# Side-chain swaps in a nanobody against immunity protein 51

Immunity protein 51 of a Pseudomonadota polymorphic toxin system poses a mixed chemical problem. The site combines helices and loops, with small nonpolar patches among glutamines and acidic residues, so a binder must make up for the water it displaces from polar groups.

Target sequence: MSDDRTDRSSYAPFILMDRNGHRSLLLAEPGMEAKQHLFAEREDQGWSGNGYDWGSLAQVVVAERLPQLQGRLRFDPEAGMLSVTGERADLEALGAAMRAVYRDDDALRDLLSRAELD

Starting nanobody (VHH): ELQLVESGGGLVQAGGSLTVSCAASGRTSSILWMGWSRQAPGKERELVAGISRIGTIYYADTVKGRFTISRDNAKNTLYLQMNSLKPEDTAMYYCAANALRRRSGDVTYWGQGTQVTVSG

Folding the sequences together gives this model.
């Protein structure tokens, strides 16, 4: 088979796609919808829980927890999906950190309270 | 928009010290992170140091113990104090900022750069 090293489980609900030289970390609508209620707490601050918002949270996580990754990632957000491209090892680090935040509602609320949307 | 202006570059002898500054203007409230990258002729751009809004600091191994990054939030100014300079520190030093934008994701802003030359 060709080069397909996609990991759907280690960083769940984030998917580490790695196929034919294309590497990305993804979060699709079901994963975003499962946490929508936390974003709704701050709807008046502009949070809606979509892929742009998860991209914003990922950038906060990089800035605060993974500063060595600054400038190494390309964020390609859209309303229906978070997508981040980069080298596999960098995406694995991001995937682990984002999964840790995803599984901890207090951590998510804390990040949301400290991020400013323009 | 966010604009970044570097200053303080120049010629310094090996073993010397120099401080470069980066003044940020415009929409500064959404900045998550500011930092310094450098590029020597024929080499790739290298992240040298960075500081997050909450104070998380990064240094490249090549500069740890010699360089100190700091920020004056009242003036929206980032500093890099460079001590014990070596000829290999010679490069164009660029200020960078990563900022959040609604519905656009992040944007990385770059300054025009300031030259640091270390003579031996």
């Amino acid at each position: 088979m060709s080069d397909d090293r996609t990991d759907r489980s280690s960083y769940a609900p984030f998917i580490l796609m790695d196929r034919n030289g294309h590497r990305s970390l993804l979060l699709a609508e079901p994963g975003m919808e499962a946490k929508q209620h936390l974003f709704a707490e701050r709807e008046d601050q502009g949070w809606s829980g979509n892929g742009y918002d998860w991209g914003s949270l990922a950038q906060v996580v990089v800035a605060e927890r993974l500063p060595q990754l600054q400038g190494r990632l390309r964020f390609d957000p859209e309303a229906g999906m978070l997508s981040v491209t980069g080298e596999r090892a960098d995406l694995e680090a991001l995937g682990a950190a984002m999964r840790a935040v995803y599984r901890d509602d207090d951590a998510l609320r804390d990040l949301l309270s400290r991020a400013e949307l323009d | 928009e966010l604009q970044l202006v570097e200053s303080g570059g120049g010629l310094v002898q090996a073993g010397g010290s120099l401080t470069v500054s980066c003044a940020a203007s415009g929409r500064t409230s959404s900045i998550l992170w500011m930092g310094w990258s450098r590029q020597a002729p024929g080499k790739e751009r290298e992240l040298v140091a960075g500081i997050s809004r909450i104070g998380t600091i990064y240094y490249a191994d090549t500069v740890k113990g010699r360089f100190t990054i700091s920020r004056d939030n009242a003036k929206n100014t980032l500093y890099l104090q460079m001590n014990s300079l070596k000829p290999e520190d010679t490069a164009m030093y660029y200020c960078a900022a990563n900022a959040l934008r609604r519905r656009s994701g992040d944007v990385t802003y770059w300054g025009q750069g300031t030259q640091v030359t270390v003579s031996g």

Every structure and binding outcome here is a computational prediction, not a measurement. Numbering runs sequentially along each chain, and residues belong to the binder unless labelled as the target's. Each candidate is built on and compared with the working design, the best sequence so far.

## 1. S104L+D106Y

In CDR3, S104 grazes target Y52 and D106 rests against target Q59. The predicted call on S104L+D106Y is far worse. The variant has no reliable placement on the target. Both swaps add bulk and may crowd the loop, but their effects cannot be separated.

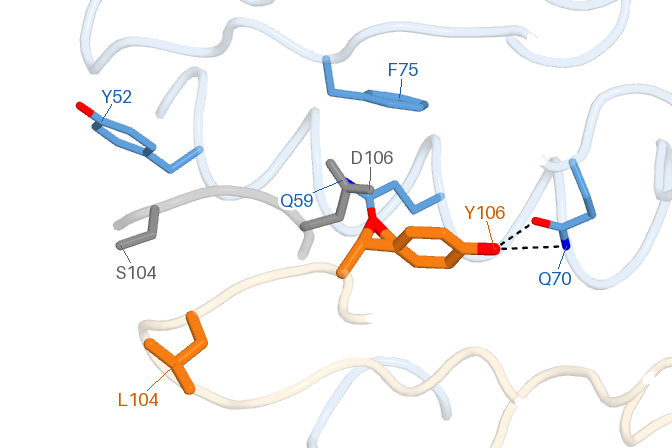
D106Y and S104L near target Y52, Q59, Q70 and F75, with old side chains gray, new ones orange and target residues blue. Dashes in these pictures mark polar contacts in a single prediction; some don't hold up in repeat predictions, and the text doesn't count them.

## 2. R53Y+L100F

R53 in CDR2 brushes target R114 and E116, while L100 in CDR3 sits against target S56, Q59 and A115. R53Y+L100F pushes predicted binding sharply downward. No dependable complex emerges. A rigid ring may not fit the leucine's space, or losing arginine may weaken attraction to this acidic target.

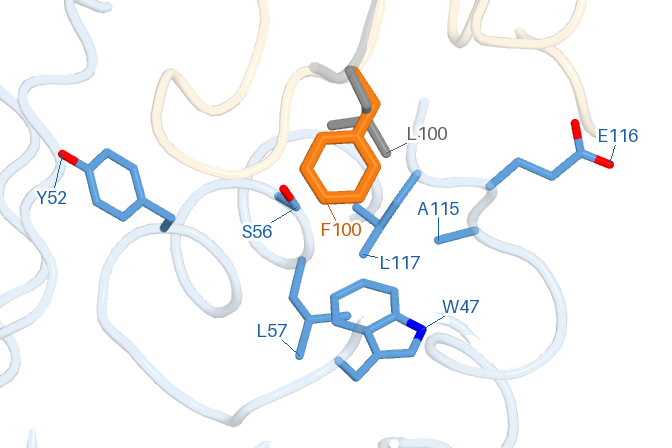
L100F laid onto the earlier design's pose, among target Y52, S56, A115 and L117.

## 3. R103Y+D106P

R103 in CDR3 only skims target Y52, and D106 lies against target Q59. In the prediction, R103Y+D106P looks like a far better binder, and it becomes the working design.

P106 covers target G55, S56 and Q59, while Y103 stays peripheral. W33 gains target A63, L100 leaves target Q59, and L100 and R102 form backbone-to-backbone hydrogen bonds with target D118. Proline may help by shaping the loop and removing a charge that is costly to bury, though Y103 could contribute.

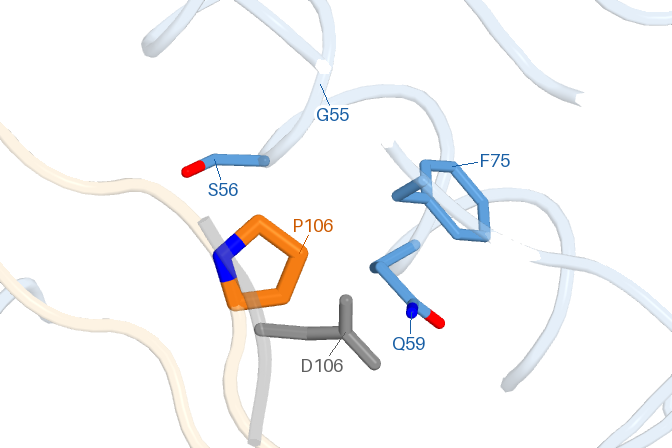
D106P beside target G55, S56, Q59 and F75.

## 4. W33K+P106D

W33 in CDR1 contacts target A63 and Q70, and P106 spans target G55, S56 and Q59. W33K+P106D is notable because it greatly impairs modelled binding. The variant cannot be placed with confidence, plausibly because both swaps put charges where largely nonpolar rings meet the target.

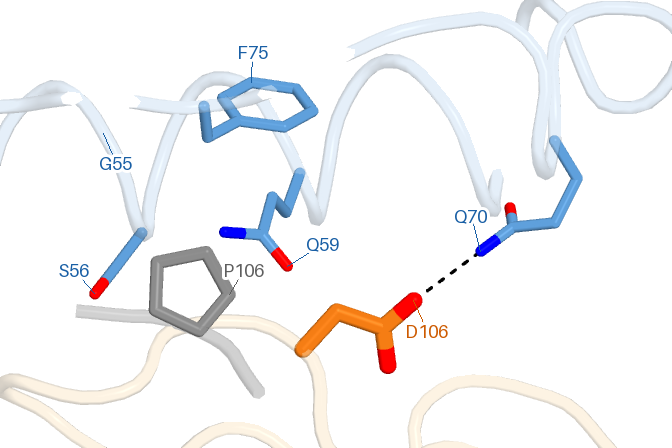
P106D with target G55, S56, Q59, Q70 and F75.

## 5. L32S+P106S

L32 in CDR1 leans on target Q59 and V60, and P106 meets target G55, S56 and Q59. The L32S+P106S variant is dropped, as it is predicted to bind far worse. Its position on the target is unresolved. Lost nonpolar cover over target V60 is a possible cause, but the pair does not isolate either serine.

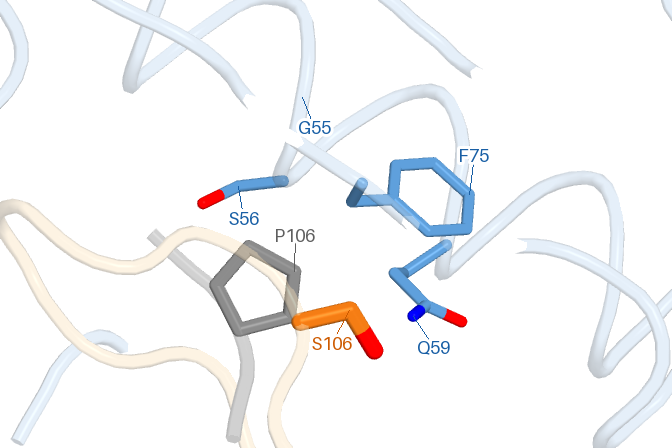
P106S superimposed on the earlier design's pose, near target G55, S56, Q59 and F75.

## 6. W33F+R102G

W33 touches target A63 and Q70. R102 lies along target G46, L117 and D118, sharing a backbone hydrogen bond with the last. For W33F+R102G, the computed verdict is far worse. No trustworthy structure results. Both swaps remove contact surface, and glycine may also loosen CDR3.

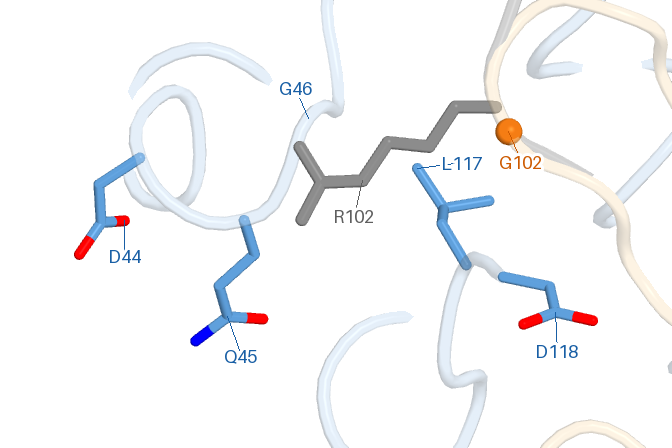
R102G with target D44, Q45, G46, L117 and D118.

## 7. S52L+R53I

In CDR2, S52 sits against target A63, and R53 lightly touches target R114 and E116. In essence, S52L+R53I sends expected binding steeply down. With no settled binding mode, the cause is uncertain: leucine may be too large beside the helix, or the lost positive charge may matter.

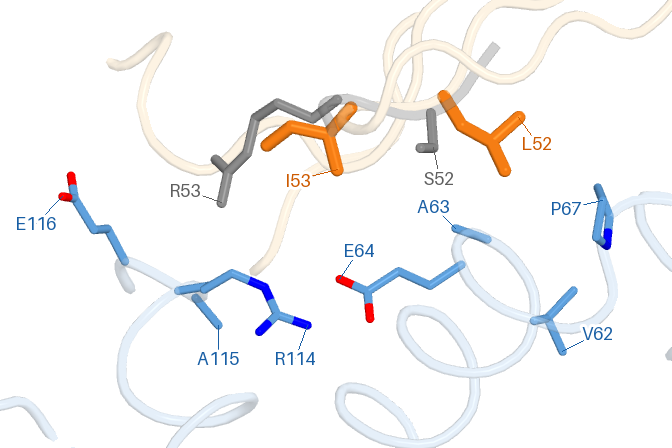
S52L and R53I near target A63, E64, R114 and E116.

## 8. Y58F+P106D

Y58 in CDR2 rests on target P67 and Q68, and P106 on target G55, S56 and Q59. As modelled, Y58F+P106D looks like a worse binder than the working design.

F58 keeps both contacts, whereas D106 only grazes target Q59 and F75. Target D118 loses its contact with S30 and its backbone bonds to L100 and R102. This points toward aspartate unsettling CDR3.

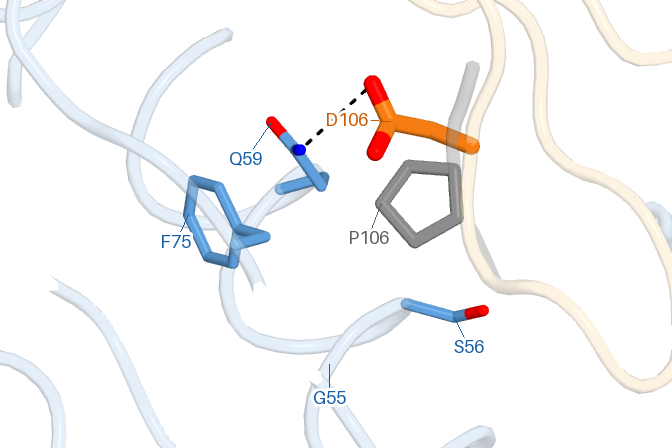
P106D beside target G55, S56, Q59 and F75.

## 9. W33N+N98S

W33 lies against target A63 and Q70, and N98 in CDR3 hydrogen-bonds to target Q59. W33N+N98S merits attention because it severely weakens predicted binding. No credible arrangement is found. Asparagine probably cannot replace the broad indole surface, and serine may be too short to keep the hydrogen bond.

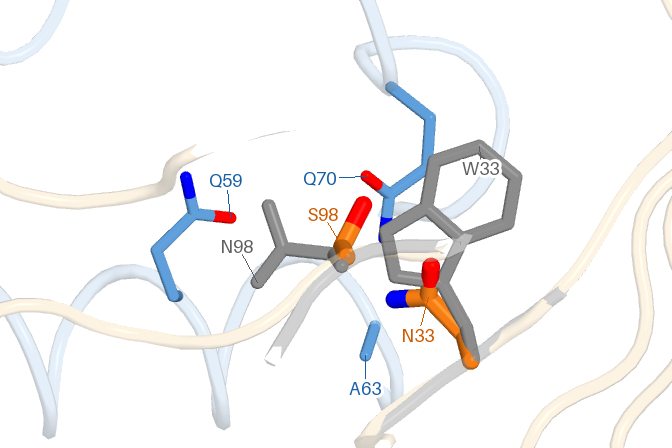
W33N and N98S laid onto the earlier design's pose, with target Q59, A63 and Q70.

## 10. S30R+L32I

In CDR1, S30 contacts target D118, and L32 contacts target Q59 and V60. The S30R+L32I variant is a keeper: predicted to bind better, it becomes the working design.

R30 reaches target L117 and D118, I32 retains leucine's partners, and S52 gains target E64. The backbone bonds from L100 and R102 to target D118 are lost. A positive charge near the acidic loop, a better fit of isoleucine, or both may outweigh that loss.

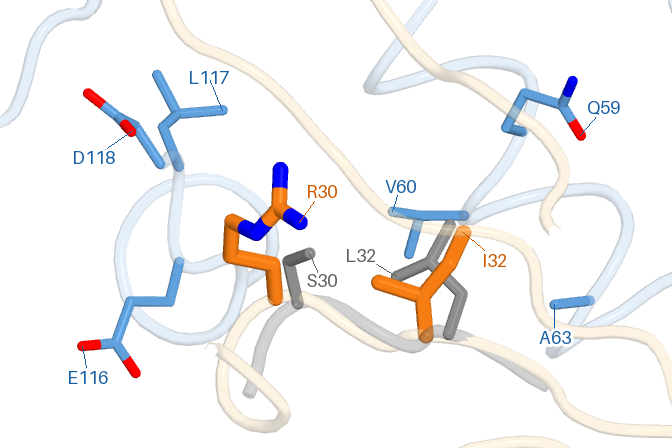
L32I and S30R with target Q59, V60, L117 and D118.

## 11. I32Y+S104W

I32 sits on target Q59 and V60, while S104 just reaches target Y52. The modelled call on I32Y+S104W is far worse. The complex is poorly defined. Tyrosine may overfill the space against the helix, and tryptophan may disturb CDR3.

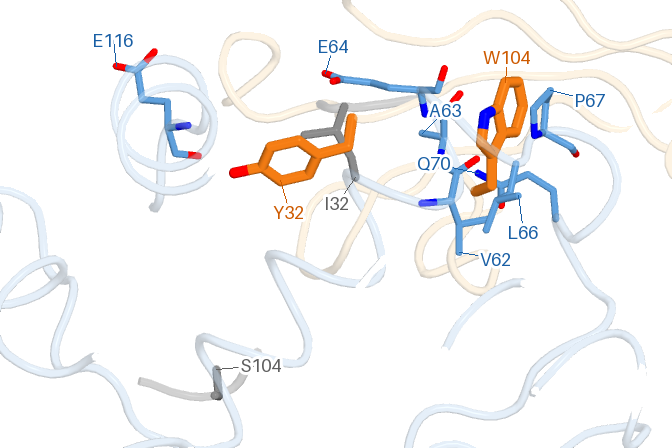
I32Y and S104W overlaid on the earlier design's pose, with target A63, E64, P67, Q70 and E116.

## 12. S52V+T56V

S52 contacts target A63 and E64. T56, also in CDR2, touches target E64 and P67 and hydrogen-bonds to that glutamate's backbone. Overall, S52V+T56V moves computed binding downward.

V52 keeps only target A63, and V56 has no stable contact. Valine resembles threonine in shape but lacks its hydroxyl, so the missing hydrogen bond is a likely contributor. Gains elsewhere, including a salt bridge from R53 to target E116, do not compensate.

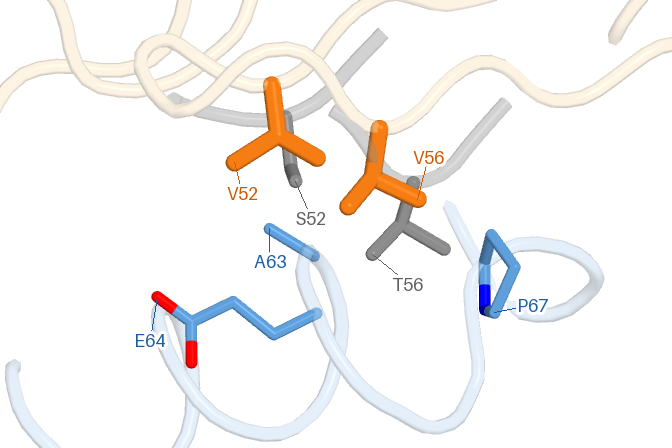
S52V and T56V beside target A63, E64 and P67.

## 13. R30S+P106S

R30 lies against target L117 and D118, and P106 against target G55, S56 and Q59. The R30S+P106S variant looks like a better binder in the prediction, and both swaps are carried forward.

S106 hydrogen-bonds to target Q59, and the G105 backbone to target S56. S30 touches target D118, whose backbone bonds with L100 and R102 return. N98 loses a hydrogen bond to target Q70, and L100 leaves target A115. The added bonds may explain the gain. Because serine is acceptable at 106 here, L32S is the likelier cause of the loss in candidate 5.

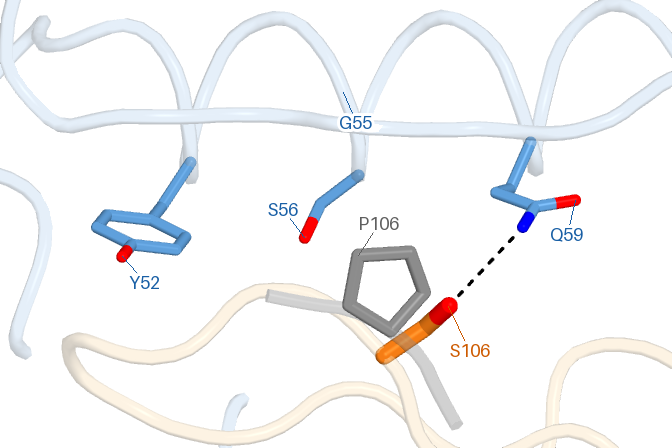
P106S with target Y52, G55, S56 and Q59.

## 14. S30D+Y58T

S30 touches target D118, and Y58 covers target P67 and Q68. S30D+Y58T is of interest because it strongly impairs expected binding. No convincing complex is obtained. Aspartate may be repelled by the acidic loop, while threonine offers the helix much less surface than a ring does.

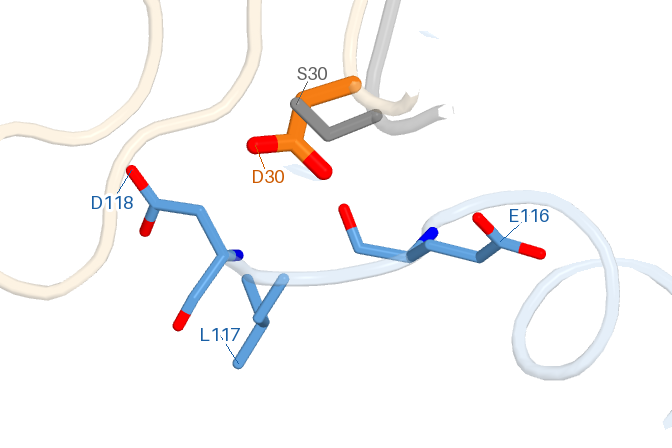
S30D near target E116, L117 and D118.

## 15. Y103F+S104K

Y103 makes marginal contact with target G46 and Y52, as S104 does with target Y52. Y103F+S104K brings no clear predicted gain or loss, so the working design stands.

F103 settles against target Y52, and K104 skims target Y52 and P77. N98 bonds to target Q59 and L100 gains target V60 and A115, but S30 leaves target D118 and R102 leaves target G46. These shifts may cancel out.

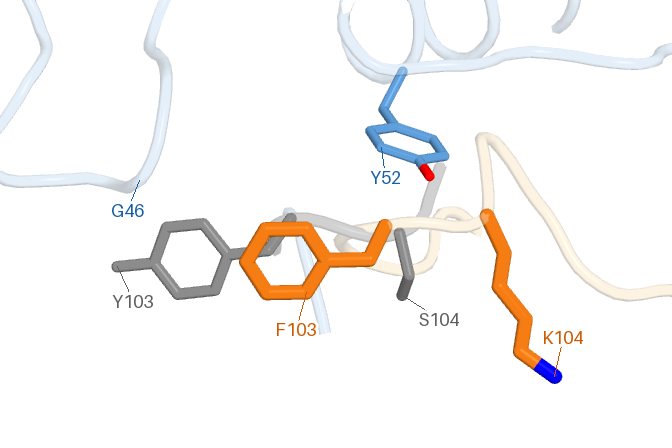
Y103F and S104K beside target G46 and Y52.

## 16. S29T+S30E

S29 in CDR1 hydrogen-bonds to target E116, and S30 meets target D118. The computed call on S29T+S30E is worse.

T29 only brushes target E116. E30 extends along target E116, L117 and D118, bringing its negative charge close to the aspartate, and the CDR3 backbone bonds to that residue disappear. Repulsion probably outweighs the extra contact.

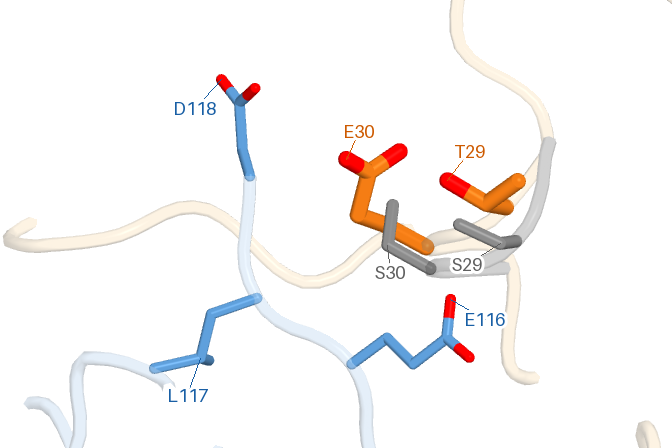
S30E and S29T with target E116, L117 and D118.

## 17. S29T+Y58F

S29 bonds to target E116, and Y58 rests on target P67 and Q68. S29T+Y58F leaves predicted binding essentially where it is, and neither swap is adopted.

T29 keeps the hydrogen bond and F58 keeps both contacts, so the tyrosine hydroxyl appears dispensable. By inference, P106D and S30E are the main liabilities in candidates 8 and 16.

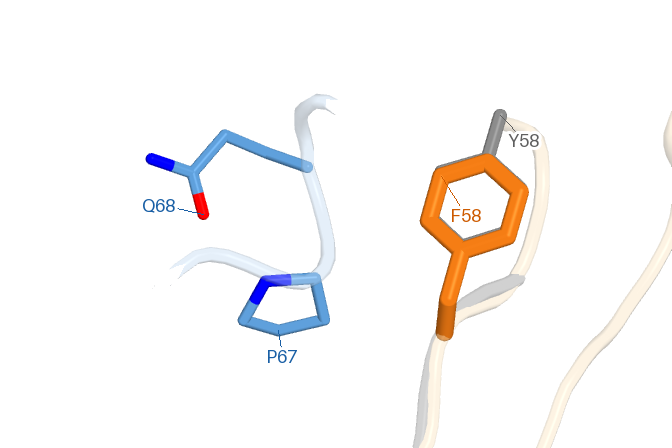
Y58F beside target P67 and Q68.

## Final design

Candidate 13 is the best overall. It differs from the start by L32I+R103Y+D106S and is predicted to bind far better, with a confidently modelled interface.

Final sequence: ELQLVESGGGLVQAGGSLTVSCAASGRTSSIIWMGWSRQAPGKERELVAGISRIGTIYYADTVKGRFTISRDNAKNTLYLQMNSLKPEDTAMYYCAANALRRYSGSVTYWGQGTQVTVSG

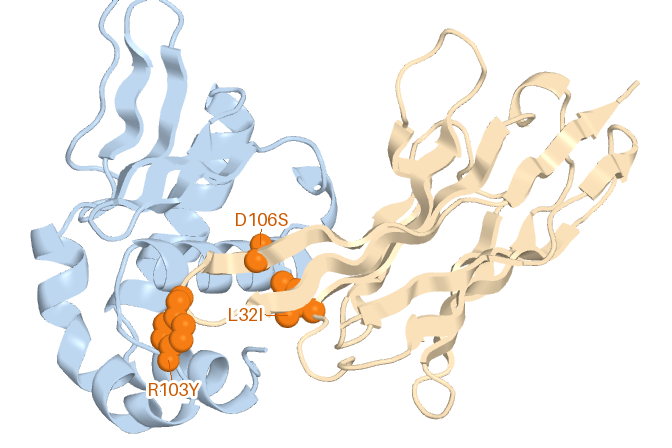
The whole final complex, with the target pale blue, the binder pale orange and side chains that differ from the start as orange spheres.

## What this target wants from a binder

Because all swaps come in pairs, preferences at single positions are inferences. Along the target's helices, the predictions favor leucine or isoleucine at binder position 32 against target Q59 and V60, tryptophan at 33 against target A63 and Q70, and an aromatic ring at 58 over target P67 and Q68. Near target E64 they favor small hydroxyl-bearing residues, S52 and T56.

At the target's acidic C-terminal loop, the favored arrangement has R27 salt-bridged to target D118, serine or threonine at 29 bonded to target E116, and serine or arginine at 30. L100 and R102 add side-chain contact and backbone pairing there. Position 106 is best uncharged, with proline lying against the helix or serine bonding to target Q59. Positions 103 and 104 are peripheral and allow some variation.

The predictions disfavor acidic residues at 30 and 106, loss of the hydroxyl at 56, and replacement of W33 or R102. Variants that add bulky nonpolar or aromatic groups at 32, 52, 100 or 104 also fare poorly, so larger side chains are no dependable route to stronger predicted binding.